Mutations in a minibinder against a bacterial LUD domain-containing protein

The starting design is a helical minibinder of 91 residues that rests two helices and its C-terminal tail against a bacterial LUD domain-containing protein. All structures and binding outcomes here are computed, not measured.

Target sequence: MADAAITWYHGERARKTVASLQKNGFEALYFGKKDEAVEEVLKRIPPEAKVGFGGSVTLRELDLVETLRSKGNTVYDHWQKGLTPEELRQVRMSHLVCDTFITSSNAITLDGRLVNIDHSGNRVAAMIFGPGSIIVVAGVNKIVKNVEAGLDRIKNFACPLNTHRRNDPTPCAKSTLCADCAMPGRLCRVTTIIEARPAASNNFTIILVGENLGY

Starting design: SEAALRRRVARLAKRRLEDGPDLTPFQRWKLARFYRQIENGQDVVENLADAMGISLEELAAMSDDEIIALFDEMVSSPFMFALAMNDGDDF

A model of the two together, with the target as the first chain:
Amino acid sequence: MADAAITWYHGERARKTVASLQKNGFEALYFGKKDEAVEEVLKRIPPEAKVGFGGSVTLRELDLVETLRSKGNTVYDHWQKGLTPEELRQVRMSHLVCDTFITSSNAITLDGRLVNIDHSGNRVAAMIFGPGSIIVVAGVNKIVKNVEAGLDRIKNFACPLNTHRRNDPTPCAKSTLCADCAMPGRLCRVTTIIEARPAASNNFTIILVGENLGY
Amino acid sequence: SEAALRRRVARLAKRRLEDGPDLTPFQRWKLARFYRQIENGQDVVENLADAMGISLEELAAMSDDEIIALFDEMVSSPFMFALAMNDGDDF
Repeated sequence: MADAAITWYHGERARKTVASLQKNGFEALYFGKKDEAVEEVLKRIPPEAKVGFGGSVTLRELDLVETLRSKGNTVYDHWQKGLTPEELRQVRMSHLVCDTFITSSNAITLDGRLVNIDHSGNRVAAMIFGPGSIIVVAGVNKIVKNVEAGLDRIKNFACPLNTHRRNDPTPCAKSTLCADCAMPGRLCRVTTIIEARPAASNNFTIILVGENLGY
Repeated sequence: SEAALRRRVARLAKRRLEDGPDLTPFQRWKLARFYRQIENGQDVVENLADAMGISLEELAAMSDDEIIALFDEMVSSPFMFALAMNDGDDF
């Protein structure tokens, strides 16, 4: 954050979002810098914990997978090289039963709701049910006014960036705008809105970061 | 060379997309995506070989029909396709 007005803007929105998330039963924290957020994540993960990771550019920017491996944790990362197809299946299933699942969110509303659209479904499934605890790390770029703005952000910003990165032949990969396509390979397949901490979730922590992270 | 192998695999993928009897629409989308990633210089040929448990030398020694059978296996399995693409379902 180079400009004091921009820092104020993100800080005020982040604090409001933290308060709303707490009201909705989540634990929520805000850190101005990503290194502080990484430190907080690592404090929450004991050395014996088995850790699953949702697919996210945010998490790759934080280098958490290799950090946890170097600390001796078992890590279930479906992006790692050298997996067989059966090992990949087992890694994705392990996300649902791991001790801690670490992921990001496509959008977080000012009133404390998590809005996500997923392709394969494994990330949003693990956010809803299964893991012993869930940690969501998100930059201030993910904060939106409401669910409608969250869906708009995903369909007209995050999705076009991802379809372009993936070289998908969808209209949004060329136009940057969602056409509500019905193509066989459409990226946007599962929409979830988490309005409050799921009742079966033991720990669900949202860590907001005062920097832009991921898409 | 690896460049020659990449071009050969791309040509065969394109041929499979053009031939009938056809892949399902989703399988066709997967193979088309694989083809585009070769054209964009991504390591999807190497990733496919790794997922199949074979070297690039072994892949290069396969017949055209054997390579086409690998495409059909790749697009029939969500896990094989995910390994070949290795670009995540992030967003």

Binder helix 2 lies along target loops, placing Pro25, Phe26 and Trp29 against target Pro169, Pro184 and Gly185, and polar side chains against target Arg166 to Asp168. On helix 6, binder Phe79, Met80 and Leu83 cover the patch around target Pro85. The acidic tail ends in Phe91, which sits in a pocket lined by target Ile117, Ile154, Cys159 and Leu187.

The first mutant combines Ala51→Trp in helix 3 with Met80→Trp in helix 6, and predicted binding is greatly reduced. Originally Met80 rests on target Pro85 and Ala51 grazes it. The mutant cannot be placed reliably, so crowding by the bulky rings is only a guess.

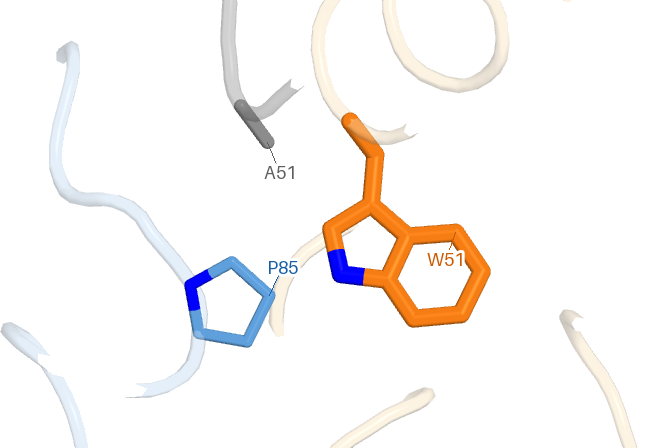
Ala51→Trp beside target Pro85, with the old side chain gray, the new one orange and the target blue. Only one of the repeated predictions is pictured each time, with dashes for its possible hydrogen bonds; only those that persist from model to model count as bonds in the text.

Met80→Gln with Gly88→Tyr in the tail reduces predicted binding. Met80 offers target Pro85 a nonpolar surface, and the Gly88 backbone hydrogen-bonds to target Arg166. Added polarity or a stiffer tail could hurt, but there is no trustworthy bound model to tell.

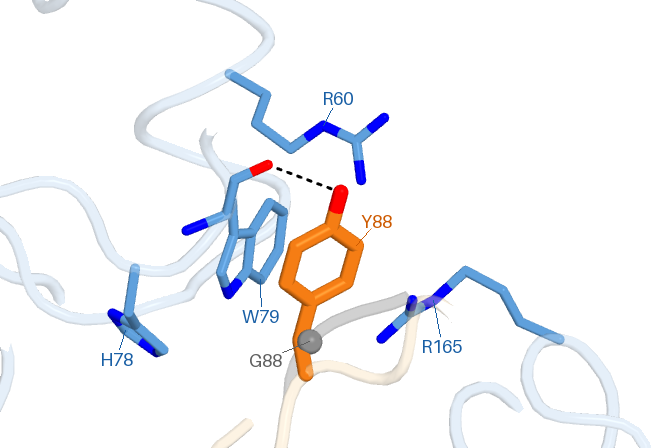
Gly88→Tyr with target Arg60, His78, Trp79 and Arg165.

With Leu12→Ile in helix 1 and Phe79→Asp in helix 6, predicted binding is essentially unchanged. Position 12 makes no lasting target contact. Asp79 still meets target Pro85 and Leu88 but no longer Arg89, suggesting that the aromatic ring is dispensable.

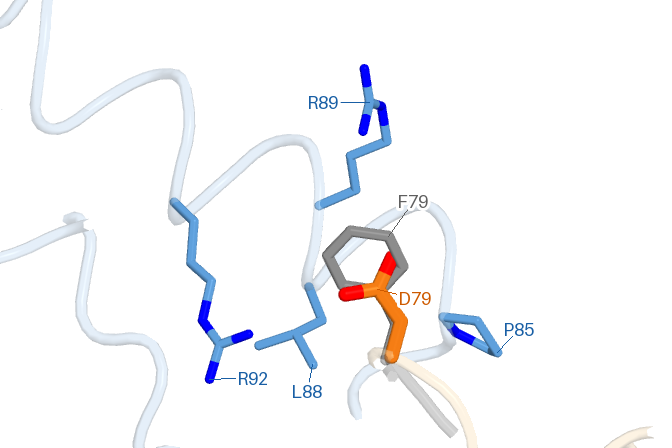
Phe79→Asp with target Pro85, Leu88, Arg89 and Arg92.

Met80→Tyr, tried alone, reduces predicted binding. The mutant has no dependable placement, but the loss belongs to this position. A flexible methionine may fit against target Pro85 more easily than a rigid ring.

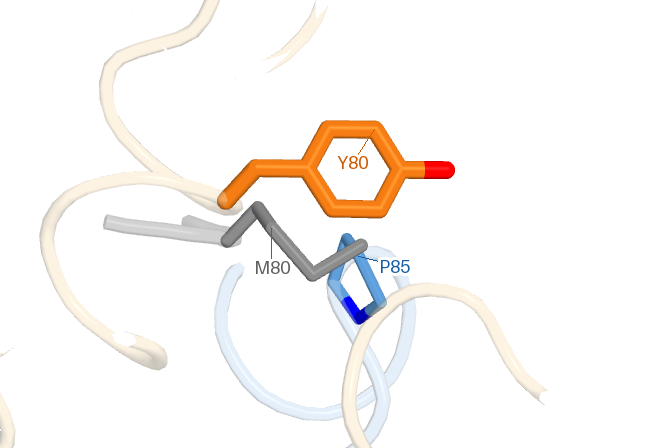
Met80→Tyr beside target Pro85.

Pro25→Asn and Trp29→Phe, both in helix 2, leave predicted binding about the same. Asn25 keeps proline's contact with target Pro184. Phe29 retains target Pro169 and Gly185 and adds Thr170, Met183 and Pro184, so touching more residues does not guarantee a gain. The starting design remains the best design so far.

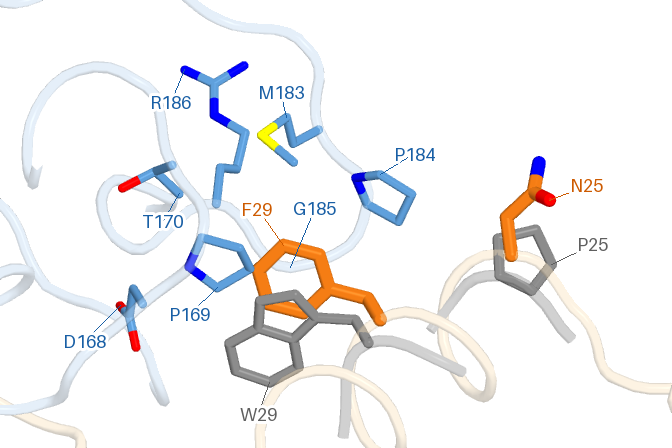
Trp29→Phe and Pro25→Asn with target Pro169, Thr170 and Met183 to Gly185.

Ser77→Asn, in the loop before helix 6, greatly improves predicted binding. Serine has no stable target contact and asparagine only brushes target Pro85, while the tail loses backbone hydrogen bonds to target Arg165 and Arg166. These contacts do not explain the gain, though asparagine might help shape the start of the helix. This mutant becomes the best design so far.

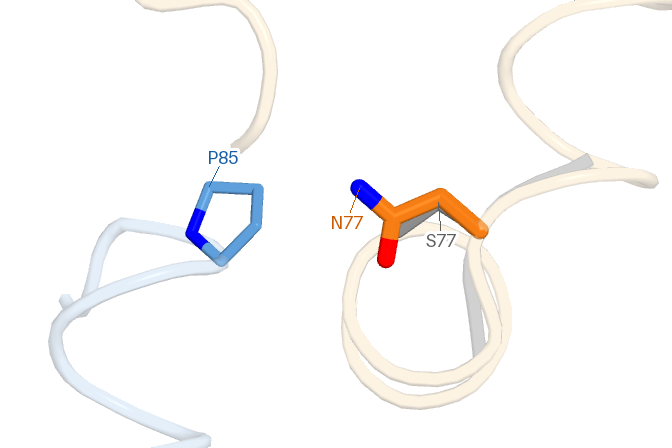
Ser77→Asn beside target Pro85.

On that background, binder Leu83→Thr and Asp89→Asn sharply reduce predicted binding. The leucine spans target Leu83, Thr84, Pro85 and Leu88, whereas threonine reaches only Pro85. Tail position 89 merely skims the target before and after. Lost nonpolar coverage is a plausible cause, although removing the charge may also matter.

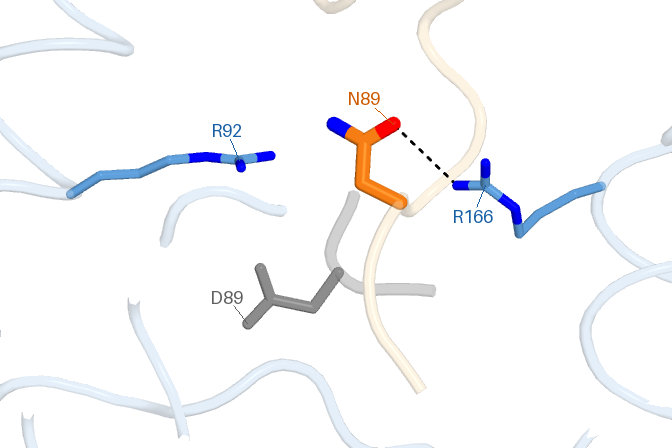
Asp89→Asn with target Arg92 and Arg166, the old binder overlaid on the new pose.

After Gln37→Val in helix 2 and Asp90→Val in the tail, predicted binding is roughly unchanged. Val37 replaces a hydrogen bond to target Asn167 with simple packing, and position 90 stays in glancing contact with target Asn162 and Arg165. Neither polar side chain appears essential here.

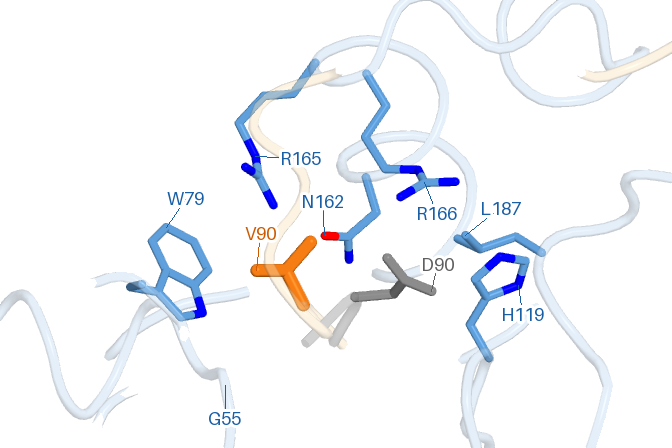
Asp90→Val with target Gly55, Asn162, Arg165 and Arg166.

Pairing Gln37→His with Met80→Tyr greatly reduces predicted binding. His37 hydrogen-bonds to the backbone of target Arg166 instead of to Asn167, while Tyr80 still rests on target Pro85. The tail even gains polar contacts, so the interface offers no clear explanation. Tyrosine's earlier result makes it a suspect, without clearing histidine.

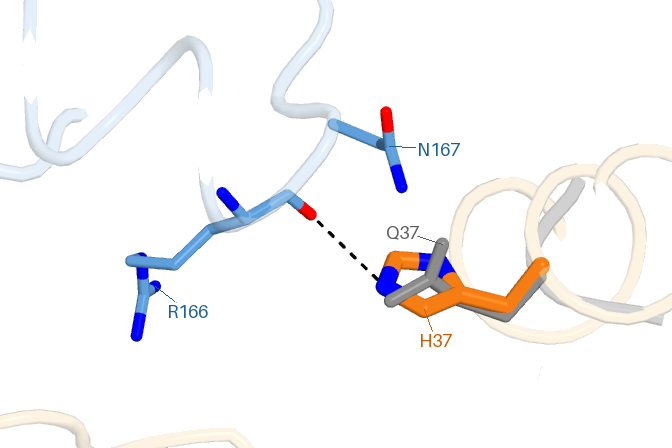
Gln37→His with target Arg166 and Asn167.

The next mutant carries Trp29→Phe and Met52→Ala, and predicted binding improves. Phe29 again keeps target Pro169 and Gly185 while adding Thr170 and Met183, as though the smaller ring settles better between the loops. Position 52, in helix 3, has no persistent target contact either way. Since Phe29 brought no gain alongside Asn25, it cannot take sole credit. Both mutations are carried forward.

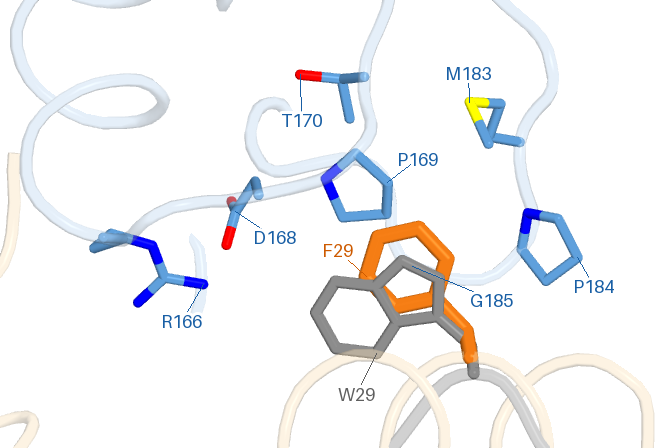
Trp29→Phe with target Pro169, Thr170, Met183 and Gly185.

Asp89→Ala in the tail reduces predicted binding. In the best design so far, Asp89 forms salt bridges with target Arg60 and Arg165 and a hydrogen bond to target Trp79. Alanine only leans on Trp79, so the loss probably reflects removing a carboxylate from positively charged surroundings.

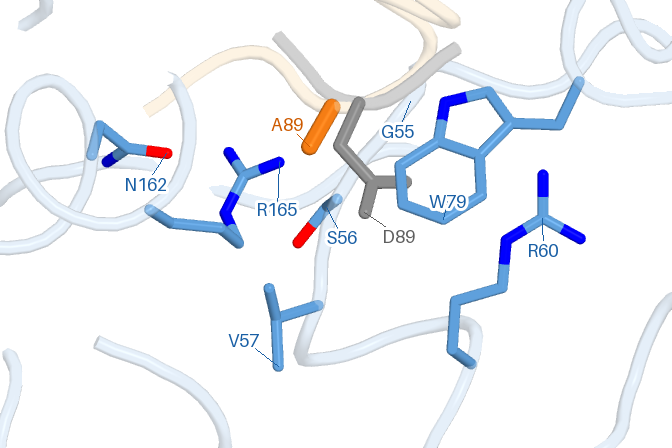
Asp89→Ala with target Arg60, Trp79 and Arg165.

Gln37→Glu makes little difference to predicted binding. Glutamine here hydrogen-bonds to target Asn167 and the Arg166 backbone, while glutamate, lacking the amide donor, only grazes them. Binder Arg33 also loses its salt bridge to target Asp168, and binder Phe26 gains contact with target Arg189. This polar network seems forgiving, but the mutation is not kept.

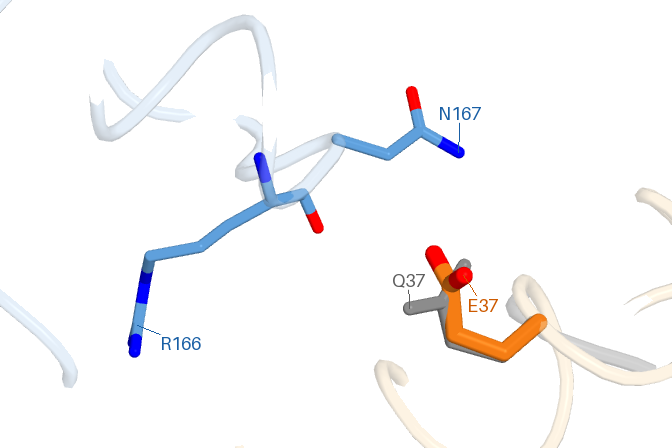
Gln37→Glu with target Arg166 and Asn167.

With Phe29→Ser and Asp90→Tyr, predicted binding is reduced. Ser29 gives up the ring's contacts and touches only target Pro184, while binder Phe26 leaves target Pro184 and Gly185. Tyr90 trades a backbone hydrogen bond to target Gly55 for one to Asn162 and lies against target His119 and Arg166. Poorer helix 2 packing is a likely contributor, though the tail changes too.

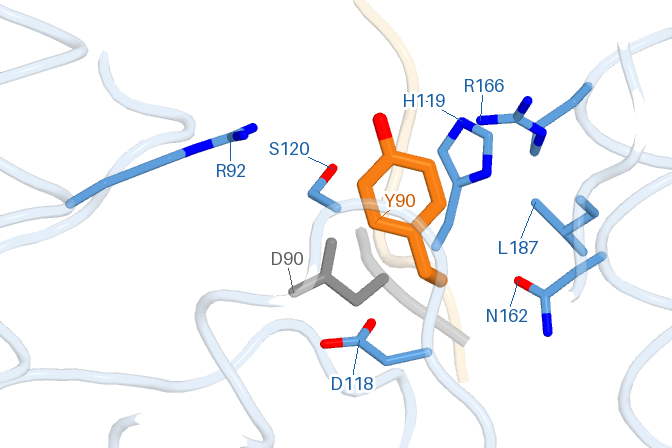
Asp90→Tyr with target His119, Asn162 and Arg166.

Ala32→Leu and Gln37→Thr, both in helix 2, improve predicted binding. Leucine reaches target Pro169, where alanine made no regular contact. Thr37 keeps the hydrogen bond to target Asn167 but drops the one to Arg166. Nearby, binder Arg33 settles against target Asp168 and Pro169, and binder Gln42 bonds to Asn167. Fuller burial of the proline may explain the gain, though neither mutation is tested alone. Both join the best design so far.

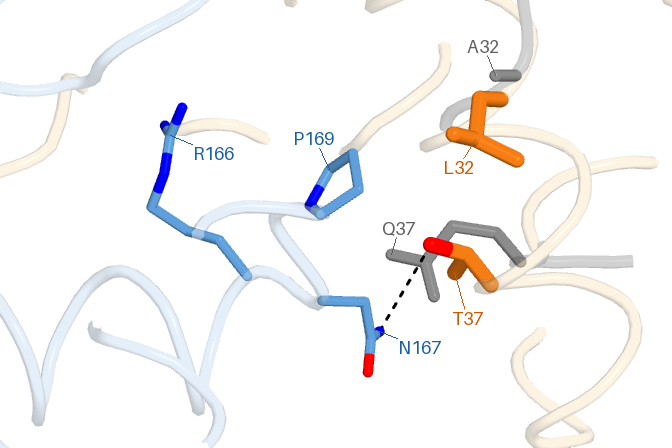
Gln37→Thr and Ala32→Leu with target Arg166, Asn167 and Pro169.

Phe79→Leu together with Phe91→Ile reduces predicted binding. Leu79 preserves the contacts with target Pro85, Leu88 and Arg89, although binder Met80 slips off Pro85. Ile91 stays in the pocket but no longer reaches target Ile154. Given the earlier tolerance at position 79, an underfilled pocket is the likelier cause.

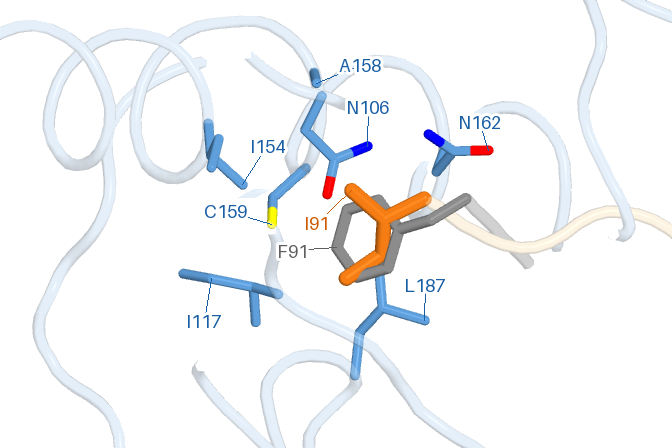
Phe91→Ile with target Ile117, Ile154, Ala158, Cys159 and Leu187.

When binder Leu83→Arg is made alone, predicted binding drops. Leucine's packing across target Leu83, Thr84, Pro85 and Leu88 gives way to a hydrogen bond with the backbone of target Leu83. That bond apparently cannot repay the lost hydrophobic contact.

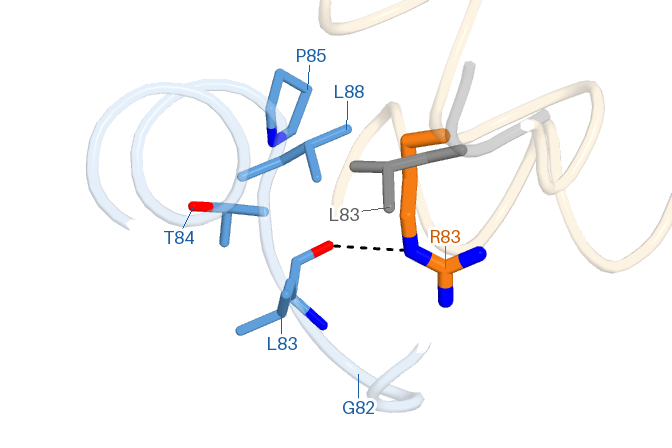
Binder Leu83→Arg with target Leu83, Thr84, Pro85 and Leu88.

Binder Leu83→Ser with Asp90→His greatly reduces predicted binding. Serine hydrogen-bonds to the backbone of target Leu83 but retains packing only with Pro85. His90 lies against target Gly55, losing aspartate's salt bridge to target Arg166 along with its possible repulsion from target Asp118. Either mutation could contribute, and the result fits the other losses of this leucine.

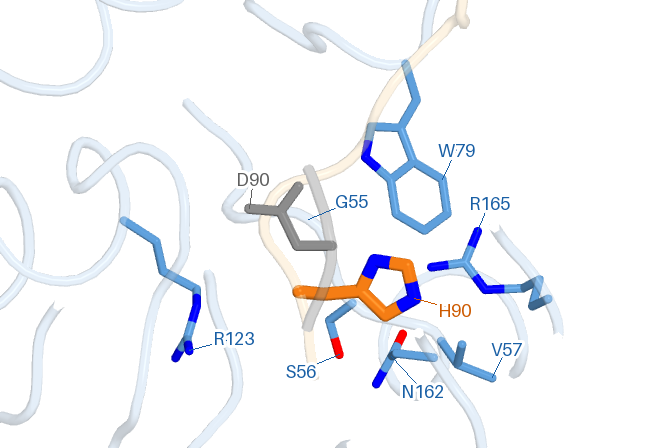
Asp90→His with target Gly55, Ser56, Trp79 and Arg165.

The best design overall carries Trp29→Phe, Ala32→Leu, Gln37→Thr, Met52→Ala and Ser77→Asn. Its predicted binding is greatly improved over the start, and its interface is modelled with confidence.

Final design: SEAALRRRVARLAKRRLEDGPDLTPFQRFKLLRFYRTIENGQDVVENLADAAGISLEELAAMSDDEIIALFDEMVSNPFMFALAMNDGDDF

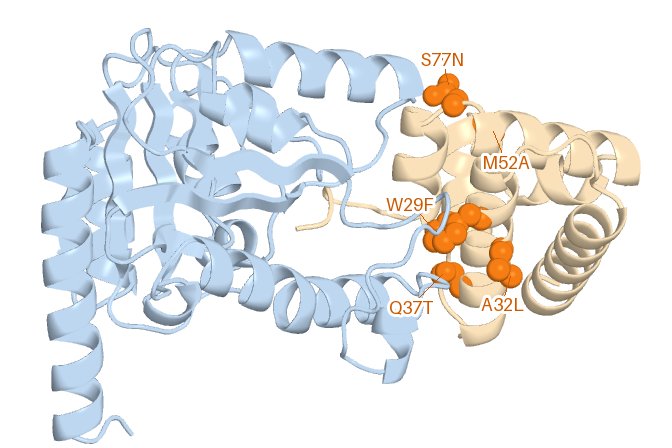
The final complex, with the target pale blue, the binder pale orange and side chains that differ from the start as orange spheres.

The predictions favor a binder that covers three largely nonpolar sites. Binder Phe29 and Leu32, with Pro25 and Phe26, cover the loops around target Pro169 and Gly185. Binder Met80 and Leu83 supply aliphatic side chains for the patch around target Pro85, and binder Phe91 provides a ring that reaches target Ile154 in the pocket. Asparagine at binder position 77 gives the clearest single gain, despite scant contact.

Around these sites, the models favor hydrogen-bonding partners for target Asn167, such as binder Thr37, and an aspartate at binder position 89, although the tail's partners shift between models. Binder position 79 appears tolerant, and position 37 accepts several side chains. The changes to avoid, by these predictions, are aromatic rings at binder position 80, polar or charged residues at 83 and loss of the charge at 89, and, on the weaker evidence of paired mutations, serine at 29, a bulky residue at 88 and a smaller side chain at 91.